Redesigning a minibinder for a bacterial pyridoxamine 5'-phosphate oxidase domain protein

The target was a bacterial pyridoxamine 5'-phosphate oxidase N-terminal domain-containing protein.

Target sequence: MLDKIQPHAVLATEYGGQPYTSLIAYALTPDTKGLIFITPRSTRKYTNILKNERVSLLIDTRKNTPEDYLSAESITILGKAHPVRKGTQWERLIRVFTEKHSRLGKVTDSPKTALILVEISTCIHVTQFQSVTIWEVS

Starting binder sequence: SRERIRVGGLPAIAELVRRDDDPDDPRPWRLIVRLSTGVVITIKSPSAALARRSLRRVLAIFGLPLEQ

Folding the sequences together gives this model.
């Protein structure tokens, strides 16, 4: 049975022609228009986002077994990432994040930690290498 | 064909149509999901069946309930 909940994604950021990938814990926003994650401000993913807001993410169902060749699915997410300033929006979104990732709650209070909102424009769903379905969000 | 559904607990209207205006379009099917919040999701797919499957699978992967 496929796992219906995926708590992590691969984030791709870019600056200066150099792509960079990293693992993040994410949550969707309640209106489904975006997703959020936290990162230390000292990370390359964070500094890349400040210089180039265009990001992509990969969420997948792989189990890292040979069965994946036939059954694994992926979602590529395209969007624009921005840090969220402390305030009412920040407080609402950080609560959404910590409800999904309760073990990370203490980290969210650090001044060294940034909350990032990705505004989703497109999702690309791939199954079995034969199907490409494009989701556009507006 | 229009259908009332719920996406992540949000009321929504799903409409499935096929476009005929570009014979070279590899994804002529449109599944348009209009959420009560005003958000519109347009799924472009090679077939009606794949559009519906994609809706179910993507929402399942995100952990969002889909209900009719």
């Amino acid at each position: 049975m496929l796992d219906k909940i995926q708590p992590h994604a691969v984030l791709a950021t870019e600056y200066g022609g150099q792509p960079y990938t990293s693992l993040i814990a994410y949550a969707l926003t309640p209106d489904t228009k975006g997703l959020i994650f936290i990162t230390p401000r000292s990370t390359r993913k964070y500094t890349n986002i400040l210089k180039n807001e265009r990001v992509s993410l990969l969420i997948d169902t792989r189990k890292n077994t040979p069965e994946d060749y036939l059954s694994a699915e992926s979602i590529t997410i395209l969007g624009k990432a921005h840090p969220v300033r402390k305030g009412t929006q920040w407080e609402r979104l950080i609560r959404v994040f910590t409800e999904k990732h309760s073990r990370l709650g203490k980290v969210t209070d650090s001044p060294k930690t940034a909350l990032i909102l990705v505004e989703i424009s497109t999702c690309i769903h791939v199954t079995q290498f034969q199907s490409v379905t494009i989701w556009e969000v507006s | 064909s229009r259908e009332r559904i719920r996406v992540g607990g949000l009321p929504a209207i799903a409409e499935l149509v096929r476009r005929d205006d570009d014979p070279d379009d590899p994804r002529p099917w449109r599944l348009i999901v209009r959420l009560s919040t005003g958000v519109v999701i347009t799924i472009k797919s090679p077939s009606a069946a794949l559009a519906r499957r994609s809706l179910r699978r993507v929402l399942a992967i995100f952990g969002l309930p889909l209900e009719q």

Nothing was measured in a lab, so every structure and every change in binding described here is a computed prediction.

1. The short version for L50A, S54G and A60E: predicted binding was worse than that of the starting design, which was kept. In the binder's helix, S54 had hydrogen-bonded to target H125 and W135 and rested against T133, while binder L50 and A60 only grazed the target. The variant could not be placed reliably. Glycine has no hydroxyl to make those bonds and tends to loosen helices, making it a plausible but unproven culprit.

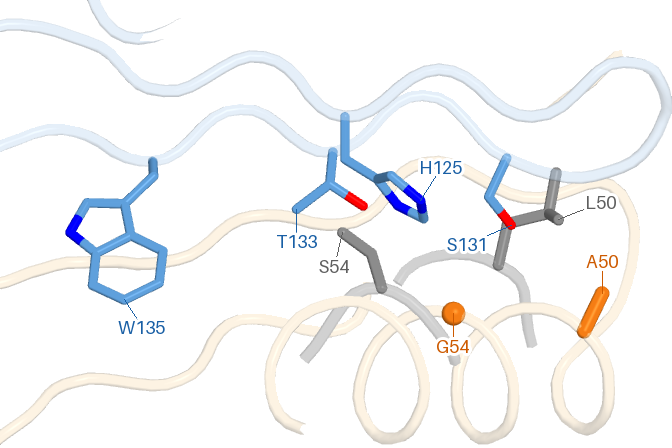
S54G and L50A near target H125, T133 and W135, with old side chains in gray, new ones in orange and target residues in blue. The close-ups each come from a single predicted structure, whose polar contacts are dashed; the discussion ignores those that don't recur across predictions.

2. Here is the call for L10R, I43V and L55N: predicted binding was sharply down, and the starting design stayed. Binder I43 and L55 had both leaned on target W135, whereas binder L10 just brushed target P30. No dependable pose emerged. Shortening one side chain and making another polar may have weakened the hydrophobic cover over the tryptophan.

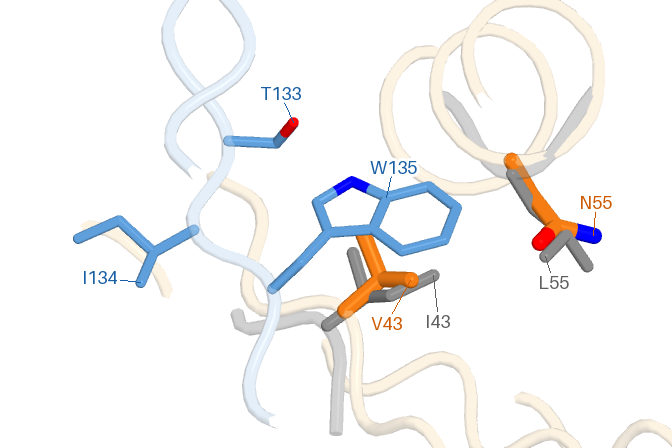
I43V and L55N beside target T133, I134 and W135.

3. The V39T, K44M and S45A variant's affinity was estimated to be far higher than the starting design's, making it the best design so far. Binder T39 kept valine's contact with target K33 and added a hydrogen bond to the backbone of target D31, as threonine's similar shape and extra hydroxyl allow. Binder M44 gave up a salt bridge to target E136 but still lay against it, and now packed against target I134 while keeping their backbone hydrogen bond. Binder position 45 remained peripheral. Either new contact could have helped.

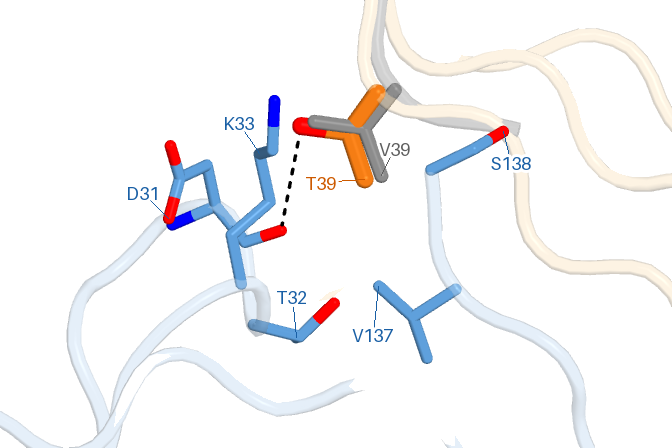
V39T beside target D31, T32 and K33.

4. The binder bearing M44K, R57Y and I61R was predicted to perform like the best design so far, and was not adopted. Binder K44 kept only the backbone bond to target I134. Binder Y57 replaced a salt bridge to target E73 with packing against E73 and H125. Binder R61 still touched target Q6, T61 and I75, but lost the backbone bond to Q6. Gains elsewhere, including a hydrogen bond from binder S54 to target T133, may have offset the losses.

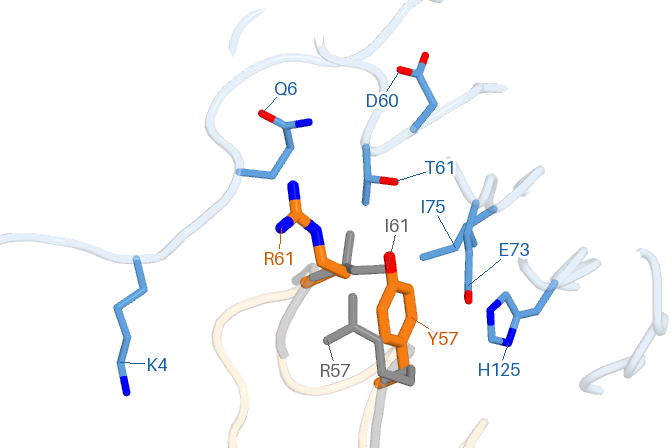
I61R and R57Y among target Q6, T61, E73, I75 and H125.

5. The short version for T37R, A45L and I61L: binding was expected to be much worse, so they were dropped. Binder position 37 loosened its contact with target D31, and binder L45 found no steady partner. The pose shifted, with binder L61 leaving target Q6 and T61 for M1, L2, H125 and W135 while still touching I75. Binder S54 lost both its hydrogen bonds, and the new contacts apparently did not compensate.

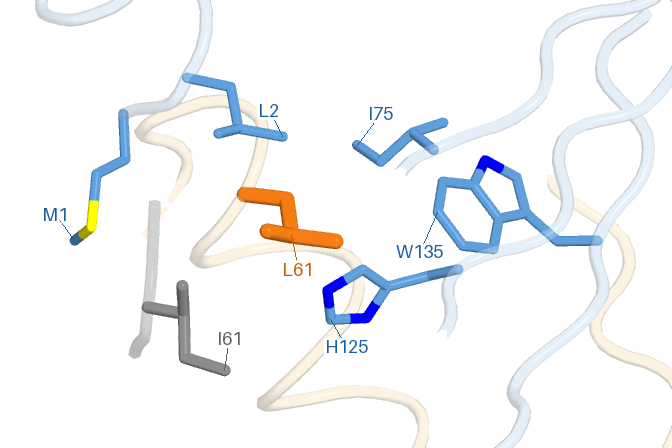
I61L near target M1, L2, I75, H125 and W135, with the old binder laid onto the new pose.

6. For V58L and G63Y, the call was a steep fall in predicted binding, and neither was kept. Binder V58 had nestled among target I75, H125 and W135, while binder G63 skimmed target I5. The variant had no trustworthy pose. Leucine may have fitted valine's space poorly, or the loop may have needed glycine's flexibility.

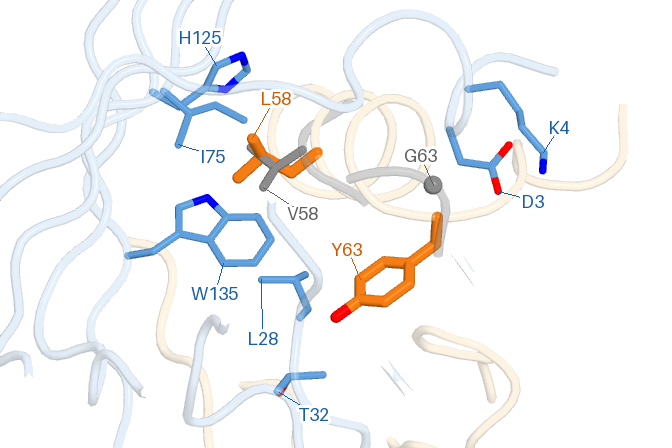
V58L and G63Y with target K4, L28, I75, H125 and W135.

7. The I43M and S54W variant's affinity was estimated to be far below that of the best design so far, which stood. Binder position 43 moved from target W135 to T133. Binder W54 lay against target F129 and S131, abandoning serine's bonds to H125 and W135. The whole pose shifted, and binder V40 lost its backbone bond to target S138. Tryptophan was probably too bulky for the serine's site, though methionine may have contributed.

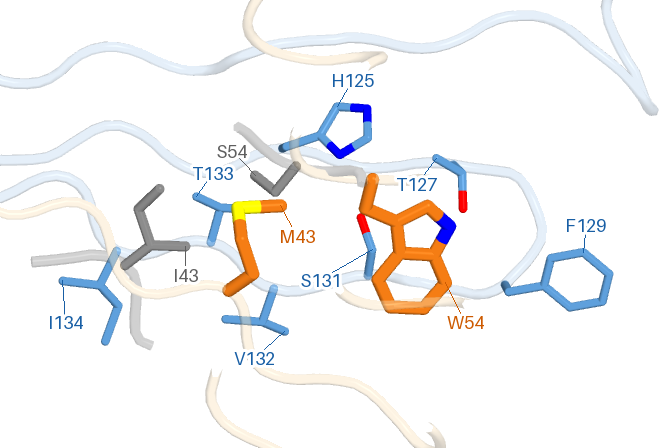
S54W and I43M near target H125, F129, S131 and T133.

8. The binder bearing I41T and R53N roughly matched the best design so far in the predictions and did not replace it. Binder T41 touched target W135 as isoleucine had. Binder N53 lost the salt bridge to target E73 and made no lasting contact. That bridge appeared dispensable, although new contacts, such as binder I61 against target E73, may have masked a cost.

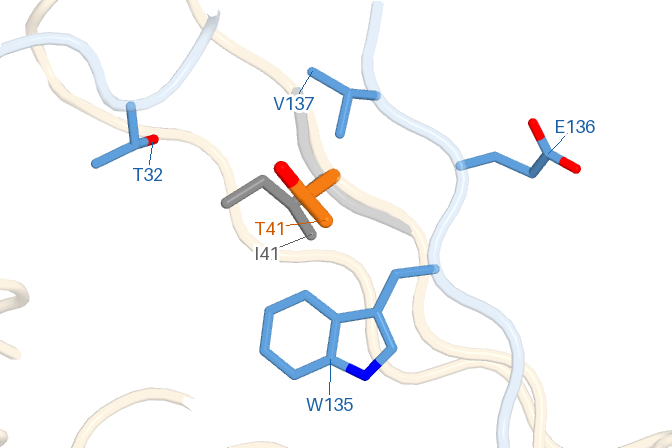
I41T beside target T32, W135, E136 and V137.

9. The short version for V7A, I43L and L64T: predicted binding was much weaker, and the variant was discarded. Binder A7 lost a faint contact with target T32, and binder L43 reached target T133 as well as W135. Binder T64 only grazed target L28, where leucine had sat firmly. Losing that hydrophobic contact could explain the drop, as could the altered branching at position 43.

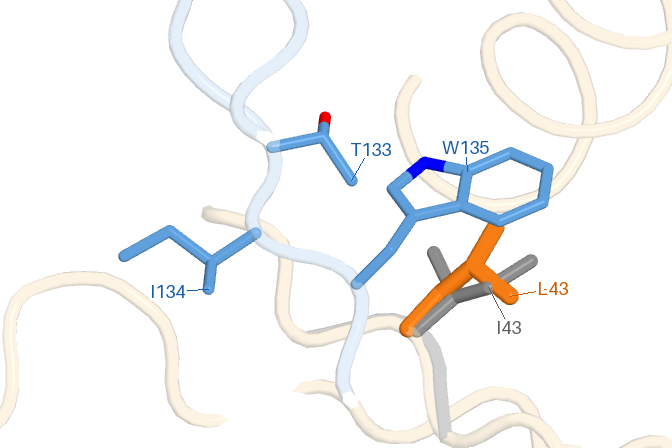
I43L beside target T133, I134 and W135.

10. Here is the call for L59A and F62L: predicted binding was up, and this became the best design so far. Binder A59 gave up leucine's contact with target W135. Binder L62 kept target L28, I59 and I75 as neighbors and exchanged I77 for Y26. Binder L35 and L64 also gained contacts with target T32. The smaller side chains may have let the binder settle more comfortably, but neither substitution was tested alone.

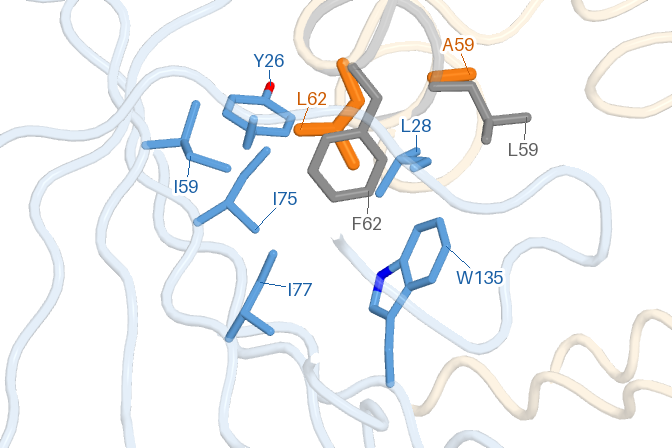
F62L and L59A among target Y26, L28, I59, I75, I77 and W135.

11. The T39V and L62F variant's affinity was estimated to be far lower than that of the best design so far, so T39 and L62 stayed. Binder V39 lost the hydrogen bond to target D31, binder F62 traded target Y26 for I77, and binder L35 parted from target T32. Both restored residues also touched target W135, evidently without making up the difference. This supported the value of T39 and L62 as a pair, without separating their effects.

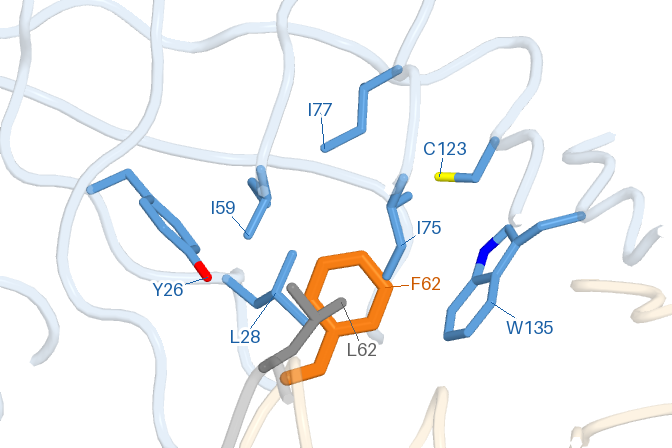
L62F among target Y26, L28, I59, I75, I77 and W135.

12. The binder bearing L35W and A60Q was predicted to do about as well as the best design so far, and was set aside. Binder W35 reached target D31 in addition to T32, while binder position 60 stayed at the fringe. Target D31 gained a hydrogen bond from binder T37 and lost the one from binder T39. The contacts around this target loop seemed to be reshuffled with little net benefit.

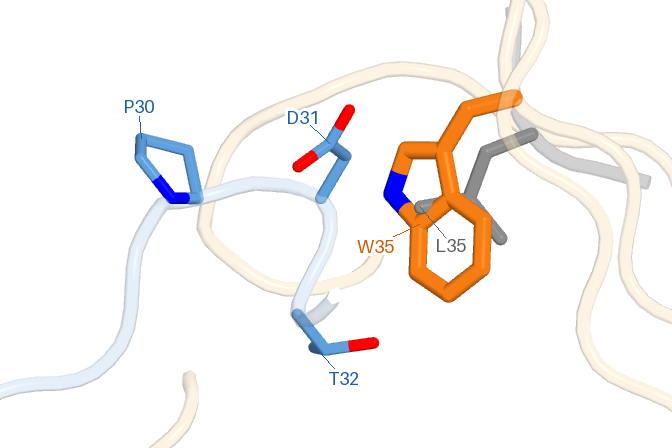
L35W beside target P30, D31 and T32.

13. The short version for V40Q, L55M and V58L: modelled binding was far worse, so none was carried forward. Binder Q40 kept the backbone bond to target S138, and binder M55 made fuller contact with target W135. However, binder L58 lost target H125, binder L62 lost target I59, and binder L35 lost target T32. Both variants containing V58L had fared badly in the predictions, suggesting that leucine disturbed the fit, though other substitutions accompanied it each time.

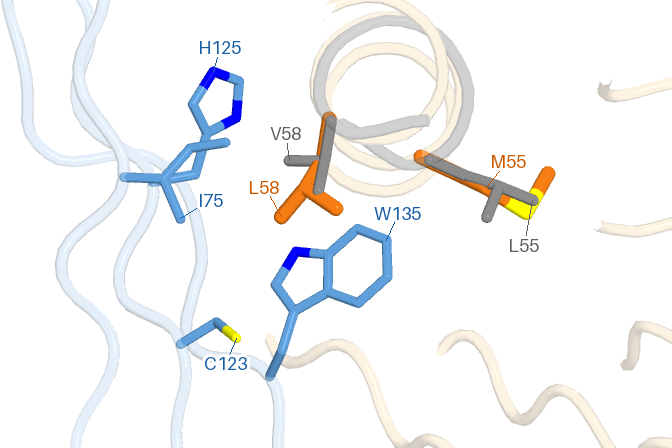
V58L and L55M near target I75, H125 and W135.

14. For I43T and L64Q, the call was a large drop in predicted binding, leaving the best design so far unchanged. Binder T43 still met target W135 and binder Q64 still met target L28, but binder positions 64 and 35 both lost target T32. Polar side chains were probably poor partners for tryptophan and leucine, since burying a polar group costs it hydrogen bonds to water.

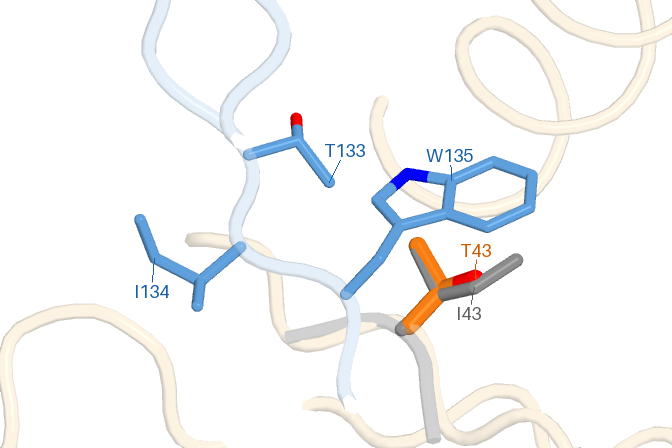
I43T beside target T133, I134 and W135.

15. The R27Q, V40Y and I61S variant's affinity was estimated to be much lower than that of the best design so far, and it was dropped. Binder R27 had rested on target I134, and binder V40 had paired with the backbone of target S138. Binder I61 had bonded to the backbone of target Q6 and packed against Q6, T61 and I75. With no reliable new pose the cause was unclear, but serine would cover much less of that patch.

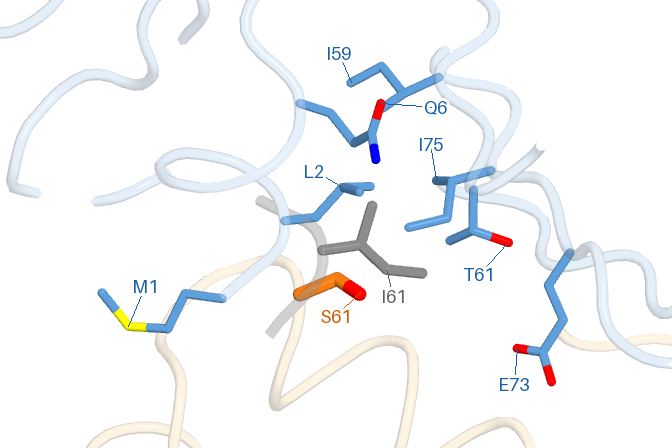
I61S near target Q6, T61, E73 and I75.

16. The binder bearing L10I and L62E was predicted to underperform the best design so far by a wide margin, and was rejected. Binder L10 had only skirted target P30 and D31, whereas binder L62 had sat among target Y26, L28, I59 and I75. The variant's placement was uncertain. Putting a negative charge into that hydrophobic cluster was the likelier problem.

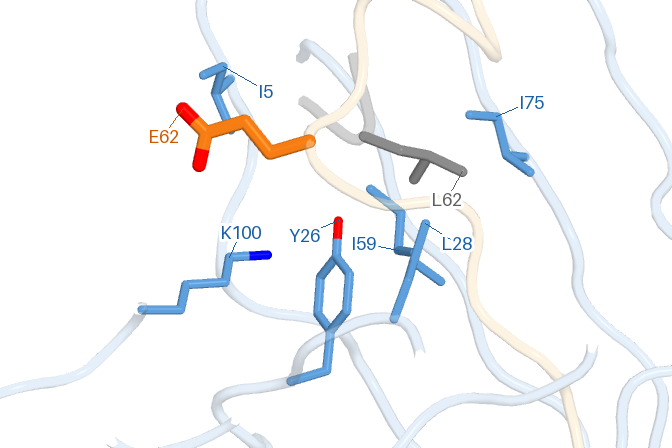
L62E among target Y26, L28, I59 and I75, with the variant laid onto the earlier design's pose.

17. The short version for R57N and I61D: binding was expected to be much poorer, and neither was kept. Binder R57 had formed a salt bridge with target E73 and leaned on H125, while binder I61 had covered target Q6, T61 and I75. No convincing pose was found. The pair removed a positive charge and added a negative one near target E73, so repulsion may have compounded the loss of hydrophobic packing.

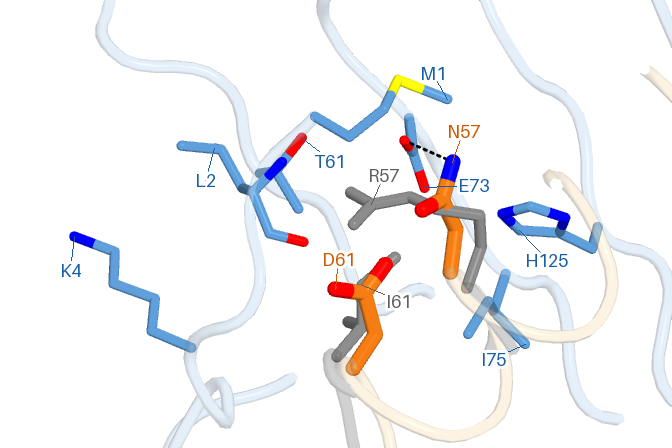
I61D and R57N near target T61, E73, I75 and H125.

The best design overall was variant 10, carrying V39T, K44M, S45A, L59A and F62L. It was predicted to bind far better than the starting design, and its interface was modelled with confidence.

Final binder sequence: SRERIRVGGLPAIAELVRRDDDPDDPRPWRLIVRLSTGTVITIMAPSAALARRSLRRVAAILGLPLEQ

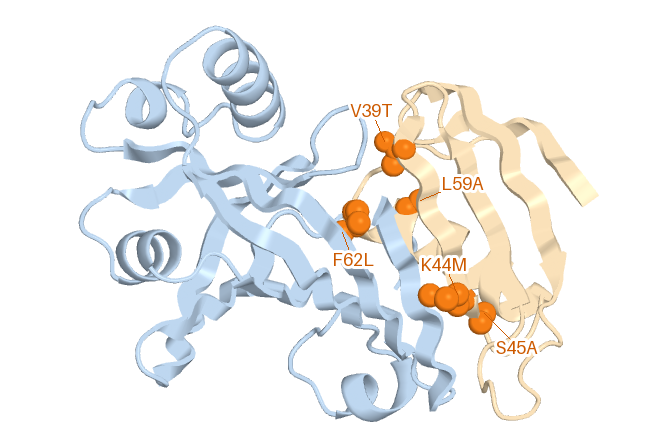
The whole final complex, with the target in pale blue, the binder in pale orange and side chains that differ from the start as orange spheres.

The predictions favored a binder strand that paired with the target's last strand, through backbone bonds from binder positions 40, 42 and 44 to target S138, E136 and I134. Along it, the preferred residues were threonine at 39, bonding to the backbone of target D31, and isoleucine at 43, against target W135. Binder positions 41 and 44 looked more forgiving, with threonine and lysine respectively appearing in variants that held level.

On the binder's helix, the predictions favored a small hydrogen-bonding serine at 54 and a compact valine at 58, both beside target H125 and W135. They also favored isoleucine at 61 against target I75, and leucines at 62 and loop position 64 around target L28. Binder R53 and R57 paired with target E73, though each salt bridge was lost in one variant without a net predicted cost.

The changes the predictions disfavored, judging from substitutions that always came in groups, were glycine or great bulk at binder position 54, leucine at 58, replacements for I43, polar residues at 64, and acidic ones at 61 or 62. Leucine and serine at 61 also appeared in poor variants, while arginine, which preserved the packing there, seemed tolerated.